A minibinder against a VOC domain protein from Pseudoalteromonadaceae

A phenylalanine on a β-strand is the most distinctive residue of this site, which lies on a VOC domain-containing protein from Pseudoalteromonadaceae. A valine shares its strand, and a nearby helix presents a leucine and a tyrosine among acidic side chains. The binder is a helical miniprotein of 63 residues. All structures and outcomes here come from computation, and none from experiment.

Target sequence: MRYLKTIIYVDNVEEVLDFYYQAFGLSAVEFTESADYGELNTGQVTLGFASHPYAQAQFKQSYIRSQPKQPALGFELTMLCNNVSESYDKAVAAGAEPLMPPCSKNEHTQAYVRAIDGTLVALVS

Starting binder sequence: QRYSEEELAEIYLRVLEEVRAENPGASEKEVRRATFKRLAAEGYGFSARAQKRIQQRFAARRR

Predicted complex (target, then binder):
């Protein structure tokens, strides 16, 4: 068995893919014509996004939808950055919610933002 | 980093042919996906909207 990808279910796939491109520089490598599914190049494991109708067609089970104005779901994405302060400013300028500004600890800098889909994102060096 | 869509479309087509030649028997979807991954690794980023527009331009030229 191999871990292939993570999929985050979101309200608007195109909008979220464009946000992750503007905020974190992650380029789209797949985006369906129906705009219900897409994937970002992370240089590692694939990060995917799908619409709620797309998800509900697959498994018929309800789930708690990630929303920016609700408590974050209990997971995070961690982004390795060359410059955390620049990455943080770029993400906020793209529409991310600031959560924890850049702070240095034990020779590492980290920050947190919430993506427009409500996902917790750590920026680390 | 600040490339016009026409410049990106030209670069896309060139790299697409390279990827296709390197991966005989791969599906068009697999070739396209690998092309965007290579372009991203080389510093040519694509938004979902730009990717969609480039695919439409390429499809029109295949006629």
């Amino acid at each position: 068995m191999r871990y292939l990808k993570t999929i985050i279910y979101v309200d608007n796939v195109e909008e979220v893919l464009d946000f992750y491109y503007q905020a974190f520089g992650l380029s789209a490598v797949e985006f369906t014509e129906s705009a219900d599914y897409g994937e970002l190049n992370t240089g590692q494991v694939t990060l995917g996004f799908a619409s709620h109708p797309y998800a509900q067609a697959q498994f018929k089970q309800s789930y708690i939808r990630s929303q920016p104005k609700q408590p974050a779901l209990g997971f995070e994405l961690t982004m390795l950055c060359n410059n955390v302060s620049e990455s943080y400013d770029k993400a906020v300028a793209a529409g991310a919610e600031p959560l924890m500004p850049p702070c240095s600890k034990n020779e590492h800098t980290q920050a947190y933002v919430r993506a427009i889909d409500g996902t917790l994102v750590a920026l680390v060096s | 980093q600040r490339y016009s869509e026409e410049e990106l479309a030209e670069i896309y087509l060139r790299v697409l042919e390279e990827v296709r030649a390197e991966n005989p028997g791969a599906s068009e979807k697999e070739v396209r996906r690998a092309t965007f991954k290579r372009l991203a690794a080389e510093g040519y980023g694509f938004s979902a909207r730009a990717q969609k527009r480039i695919q439409q331009r390429f499809a029109a030229r295949r006629r």

In the starting model, the binder's second helix sets Phe36 and Lys37 against target Val29, while its Lys29 and Arg33 pair with target glutamates. The following loop, binder residues 45 to 47, meets target Tyr21, Ser27 and Ala28. From the binder's third helix, Ala48, Arg49 and Gln51 reach the target's helix and its Phe31. Each mutant is made from, and compared with, the template, meaning the best design so far.

1. The K29N mutant is predicted to bind about as strongly as the template. Binder Lys29, in the second helix, forms a salt bridge with target Glu30, whereas the shorter, neutral asparagine only grazes it. The ion pair appears to be worth little, as is common where water competes for the charges. The template stays as it is.

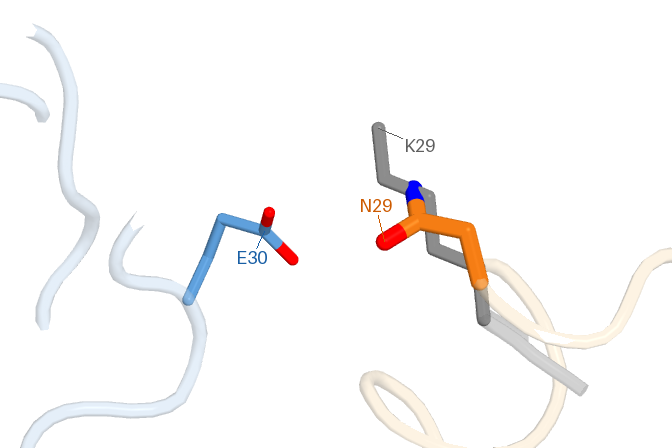
K29N beside target Glu30, with the old side chain in gray, the new one in orange and the target in blue. In every panel, a dashed line is a polar contact in that particular model; the description keeps to bonds found in a majority of the models.

2. The F46Y mutant should bind about as well as the template. Binder Phe46, in the loop, uses its backbone to hydrogen-bond with target Ser27 and Ala28. Tyrosine lies against these residues and bonds with them and with target Tyr21, while binder Lys52 picks up target Glu33. The added contacts bring no clear benefit, and the edit is not kept.

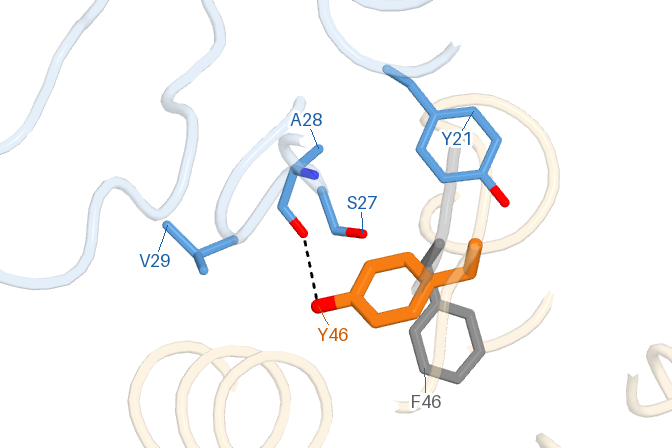
F46Y with target Tyr21, Ser27, Ala28 and Val29.

3. With R33N, predicted binding drops. From the second helix, binder Arg33 makes a salt bridge with target Glu39 and a hydrogen bond with target Thr46. The mutant cannot be placed reliably on the target, probably because asparagine has neither the reach nor the charge to serve these partners. Arginine stays.

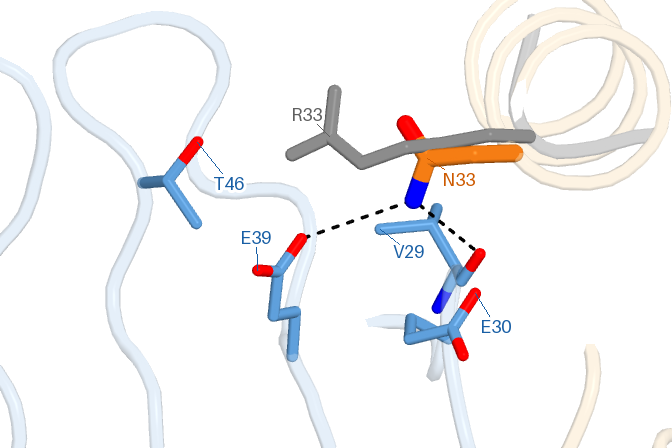
R33N with target Val29, Glu30, Glu39 and Thr46.

4. For K29S with A48I, computed binding holds about steady. Serine gives up the salt bridge to target Glu30. At the start of the third helix, isoleucine keeps alanine's contacts with target Leu17 and Phe31, and rests against target Asp18 in place of a backbone hydrogen bond. The salt bridge to target Glu14 passes from binder Arg49 to Lys52, and binder Phe46 loses its backbone bond to target Ala28. The edits may each be neutral or may cancel; neither is kept.

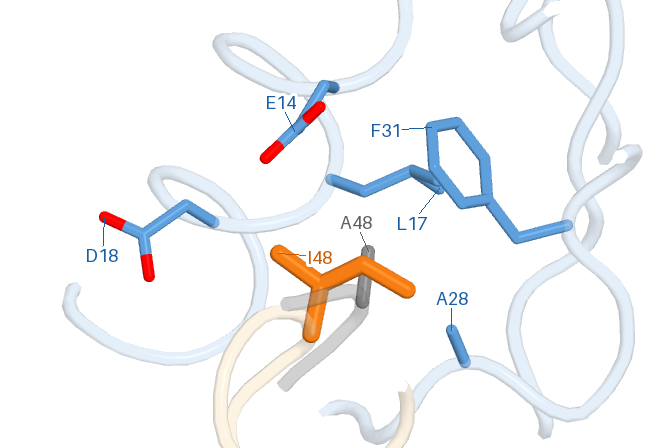
A48I with target Glu14, Leu17, Asp18 and Phe31.

5. Against the template, K37M is predicted to leave binding essentially unchanged. Binder Lys37, in the second helix, leans on target Val29; methionine does the same and also reaches target Asn41. A flexible, unbranched chain seems sufficient here, with or without a charge. The template retains lysine.

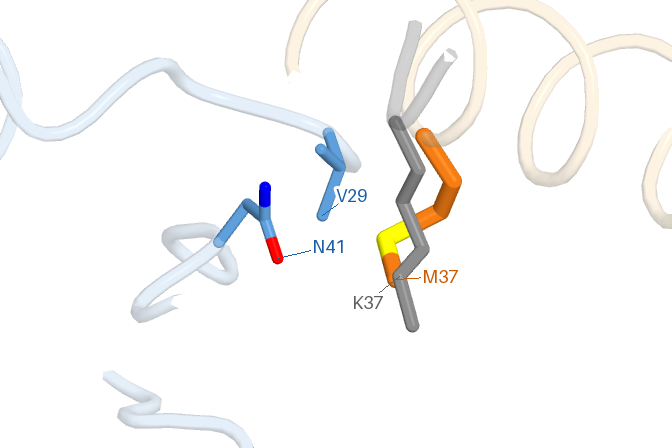
K37M with target Val29 and Asn41.

6. The computed change in binding for R33L with F46D is a decrease. No dependable bound structure emerges. Leucine cannot reproduce the polar links from binder Arg33 to target Glu39 and Thr46, and aspartate replaces the loop's aromatic ring with a negative charge near an acidic surface. Losing the arginine could suffice, judging from mutant 3, but the effects are not separated. Both edits are dropped.

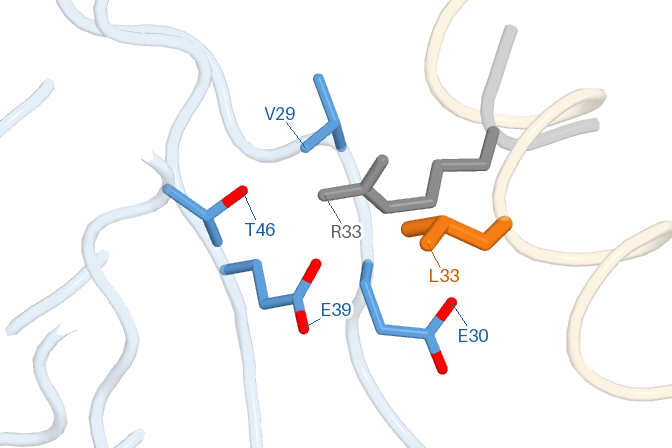
R33L with target Val29, Glu30, Glu39 and Thr46.

7. The mutant carrying R49P and Q51A is predicted to bind less strongly than the template. In the third helix, binder Arg49 forms salt bridges with target Glu14 and Asp18, and binder Gln51 hydrogen-bonds to the backbone of target Phe31. Neither replacement can make these interactions, and proline also restricts the backbone. The mutant's position on the target is uncertain, and either edit could be responsible. Neither goes forward.

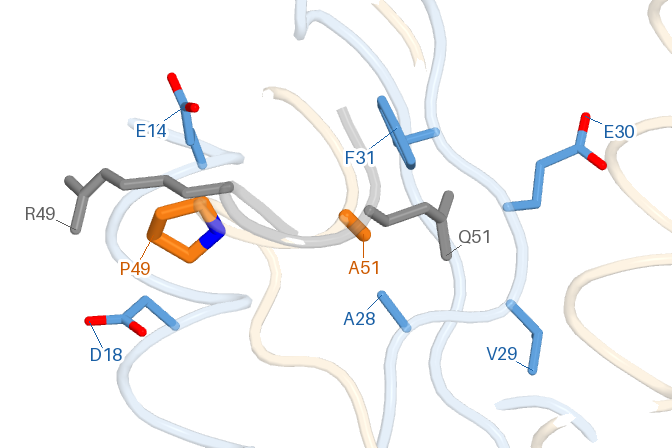
R49P and Q51A with target Glu14, Asp18 and Ala28 through Phe31.

8. The F36R and S47R mutant should bind less tightly than the template. Binder Phe36 covers target Val29, and the small Ser47 in the binder's loop sits against target Tyr21. With arginines at these positions, no convincing complex is obtained. A charge on the nonpolar patch and crowding at the loop are both plausible causes. The template is unchanged.

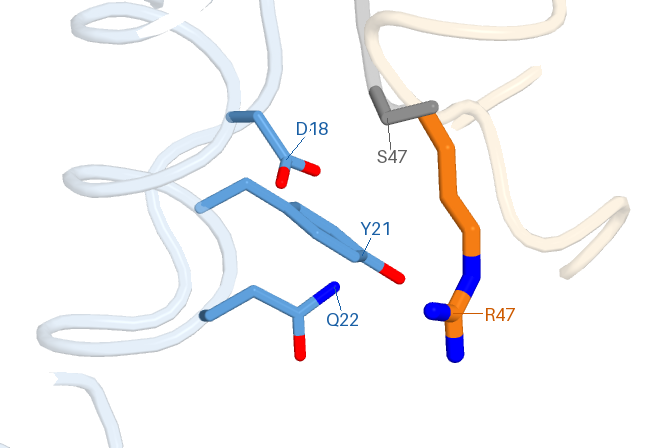
S47R with target Asp18, Tyr21 and Gln22.

9. Given R49F, predicted binding falls. Phenylalanine cannot form the salt bridges that binder Arg49 makes with target Glu14 and Asp18, and the model settles on no trustworthy placement. In this template, the ring apparently fails to make up for what the arginine supplies. The edit is set aside.

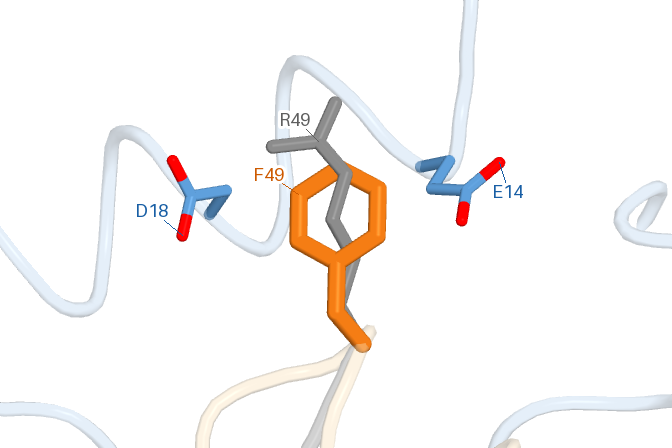
R49F with target Glu14 and Asp18.

10. With F36D, computed binding deteriorates relative to the template. The ring of binder Phe36 lies on target Val29, whereas the aspartate mutant has no well-defined bound arrangement. A carboxylate is costly to strip of water and gains little from a valine, so this single edit suggests that the position needs a nonpolar surface. Phenylalanine stays.

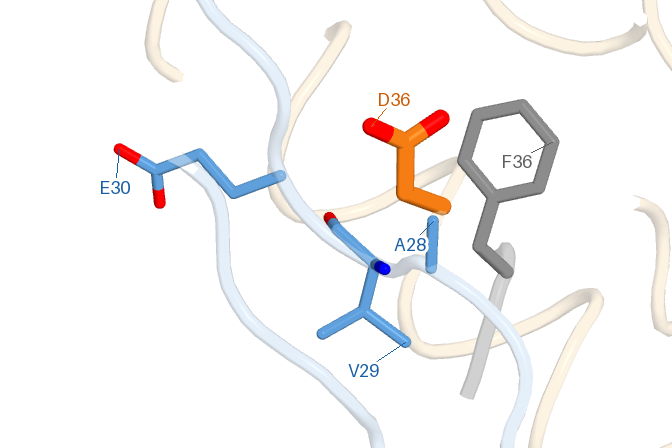
F36D with target Ala28, Val29 and Glu30.

11. A48G is predicted to leave the binder about level with the template. Glycine loses the contacts that the methyl group of binder Ala48 makes with target Leu17 and Phe31. Its backbone still hydrogen-bonds to target Asp18, however, and the backbone of binder Arg49 now does so too. The polar gain may offset the lost packing. Alanine remains in the template.

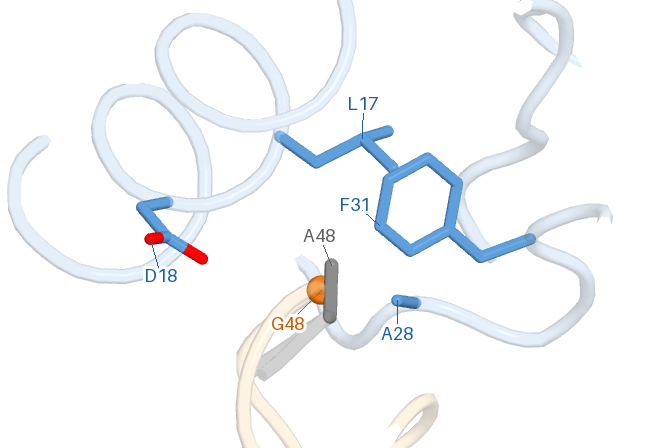
A48G with target Leu17, Asp18, Ala28 and Phe31.

12. For A40Q with Q51M, the computed change in binding is an increase. Binder Ala40, in the second helix, scarcely reaches the target; glutamine lies against target Ser27 and hydrogen-bonds to target Asn41 and the backbone of target Ala28. At binder position 51, methionine trades a hydrogen bond to the backbone of target Phe31 for packing along target Ala28, Val29 and Glu30. The polar reach, the new packing or both may account for the gain. This mutant becomes the template.

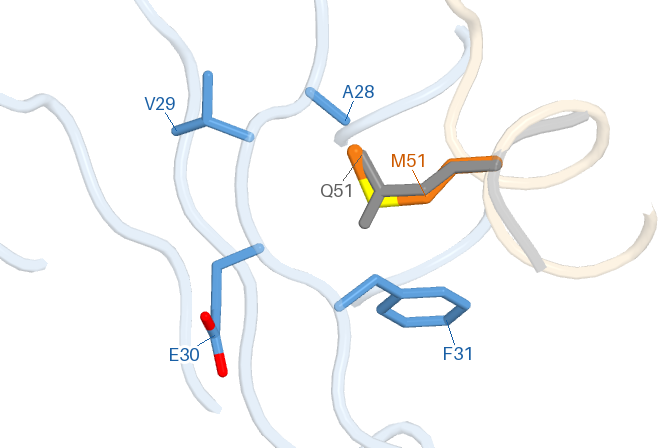
Q51M with target Ala28, Val29, Glu30 and Phe31.

13. The A48V mutant is predicted to bind more strongly than the template. Valine keeps alanine's contacts with target Leu17 and Phe31 and restores the backbone hydrogen bond to target Asp18, which the current template lacks. Binder Phe36 and Met51 now also touch target Phe31, with the methionine leaving target Ala28 and Val29. Binder Phe46 settles against target Ser27 and loses its backbone bond to target Ala28. Closer packing around the target's phenylalanine may explain the gain, though size alone is a poor guide: glycine, and isoleucine alongside K29S, make little difference in the starting design. A48V is carried forward.

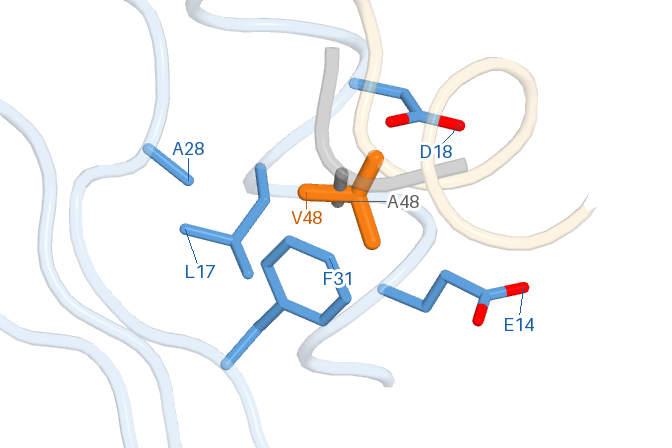
A48V with target Glu14, Leu17, Asp18 and Phe31.

14. The K37F mutant should bind less tightly than the template. Phenylalanine keeps lysine's contact with target Val29 and adds target Asn41, but binder Arg33 loses its own contact with that valine. Methionine reaches the same target residues without penalty in mutant 5, so the cost may lie in the rigid, bulky ring disturbing its neighbour one helical turn away. Lysine is retained.

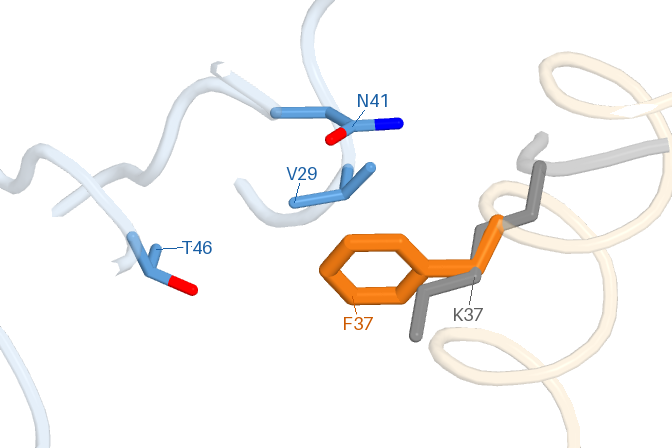
K37F with target Val29, Asn41 and Thr46.

15. With F46I and S47F together, predicted binding drops sharply. In the template's loop, Phe46 touches and hydrogen-bonds to target Ser27, and Ser47 fits against target Tyr21. The mutant finds no reliable seat on the target. A β-branched residue followed by a large ring may distort or overfill this close approach, although neither edit is tested alone. Both are discarded.

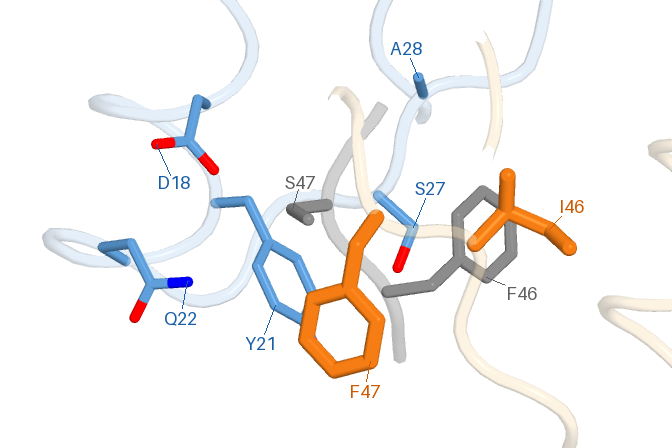
F46I and S47F with target Asp18, Tyr21, Gln22, Ser27 and Ala28.

16. With R49F, computed binding improves over the template. The salt bridges from binder Arg49 to target Glu14 and Asp18 give way to a ring lying against the same residues. Target Asp18 now hydrogen-bonds to binder Ser47 instead of the backbone at binder positions 48 and 49, and binder Val48 and Lys52 gain contact with target Glu14. The same edit is unfavorable in mutant 9, before A40Q, Q51M and A48V are present. Those edits may anchor the binder well enough for packing to replace the ion pairs. R49F joins the template.

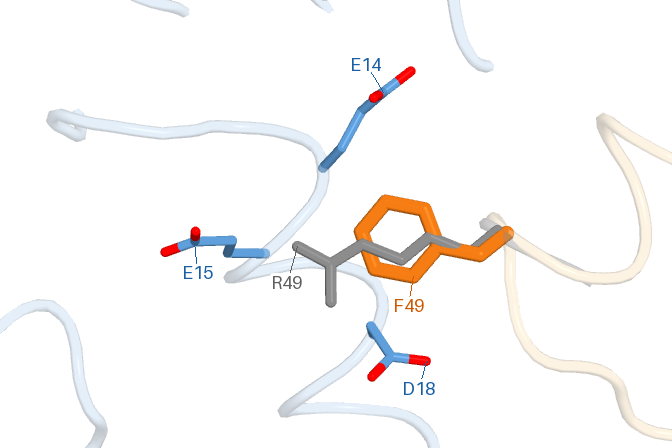
R49F with target Glu14, Glu15 and Asp18.

17. Against the template, Q55K is predicted to make a poorer binder. Binder Gln55, in the third helix, only brushes target Phe31, whereas lysine hydrogen-bonds to its backbone. Other binder residues gain packing with target Asn41 and Ala28. Yet binder Phe36 parts from target Phe31, binder Phe46 from target Ala28, and binder Ser47 loses its bond to target Asp18. These losses appear to outweigh the gains, and glutamine stays.

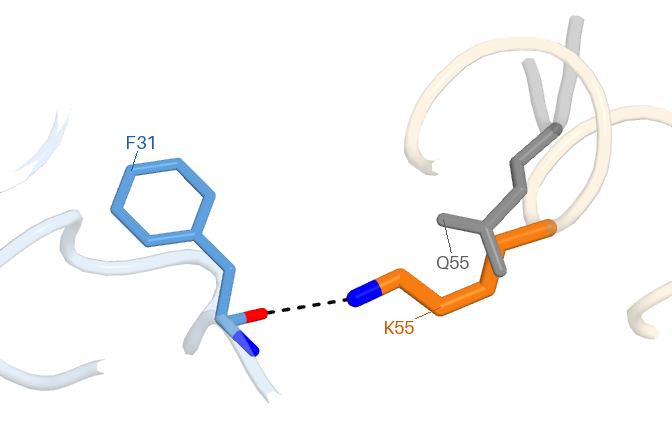
Q55K with target Phe31.

18. For K37F in the present template, the computed change in binding is a large decrease. The ring again adds target Asn41 to lysine's contact with target Val29, and binder Arg33 again loses that valine. Binder Phe36 and Phe46 also lose their packing with target Phe31 and Ala28, respectively, while binder Met51 gains target Ala28, Val29 and Glu30. The disturbance seems to spread further than in mutant 14. The edit is rejected.

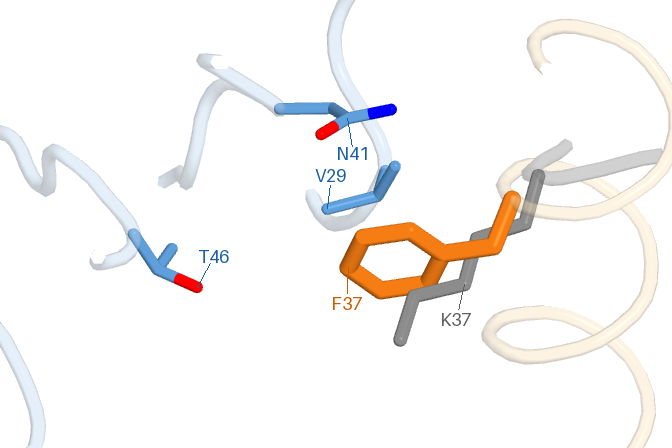
K37F with target Val29, Asn41 and Thr46.

The best design is mutant 16, which carries A40Q, A48V, R49F and Q51M. It is predicted to bind far better than the starting design, and its interface is modelled with confidence.

Final binder sequence: QRYSEEELAEIYLRVLEEVRAENPGASEKEVRRATFKRLQAEGYGFSVFAMKRIQQRFAARRR

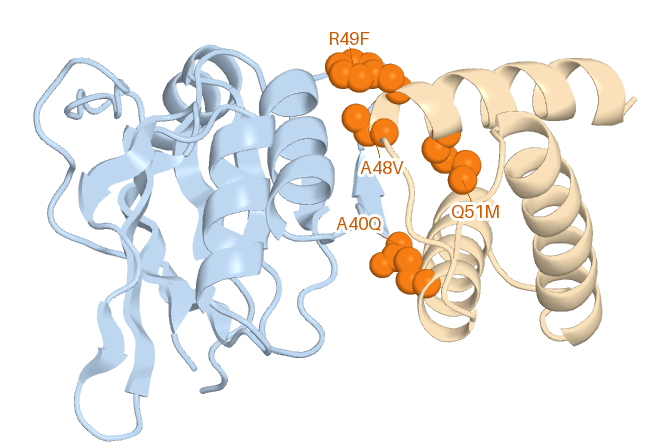
The whole final complex, with the target in pale blue, the binder in pale orange and the side chains that differ from the start as orange spheres.

The predictions favor a binder that covers target Val29, Phe31 and Leu17 with nonpolar side chains: a ring at binder position 36, a compact valine at 48 and methionine at 51. Long polar side chains flank this core, with binder Arg33 paired to target Glu39 and binder Gln40 reaching target Asn41 and the Ala28 backbone. The glutamine and methionine are supported only as a pair. In the binder's loop, an aromatic residue at 46 and a small serine at 47 suit the surface around target Ser27 and Tyr21. Opposite target Glu14 and Asp18, binder position 49 does better with arginine in the starting design, and with phenylalanine once positions 40, 48 and 51 have changed.

The predictions argue against shortening binder Arg33, placing a charge at 36, exchanging the flexible chain at 37 for phenylalanine, or introducing lysine at 55. Large residues at binder position 47 are also suspect, though they appear only in double mutants. On this target, a new contact is best judged together with the contacts it displaces.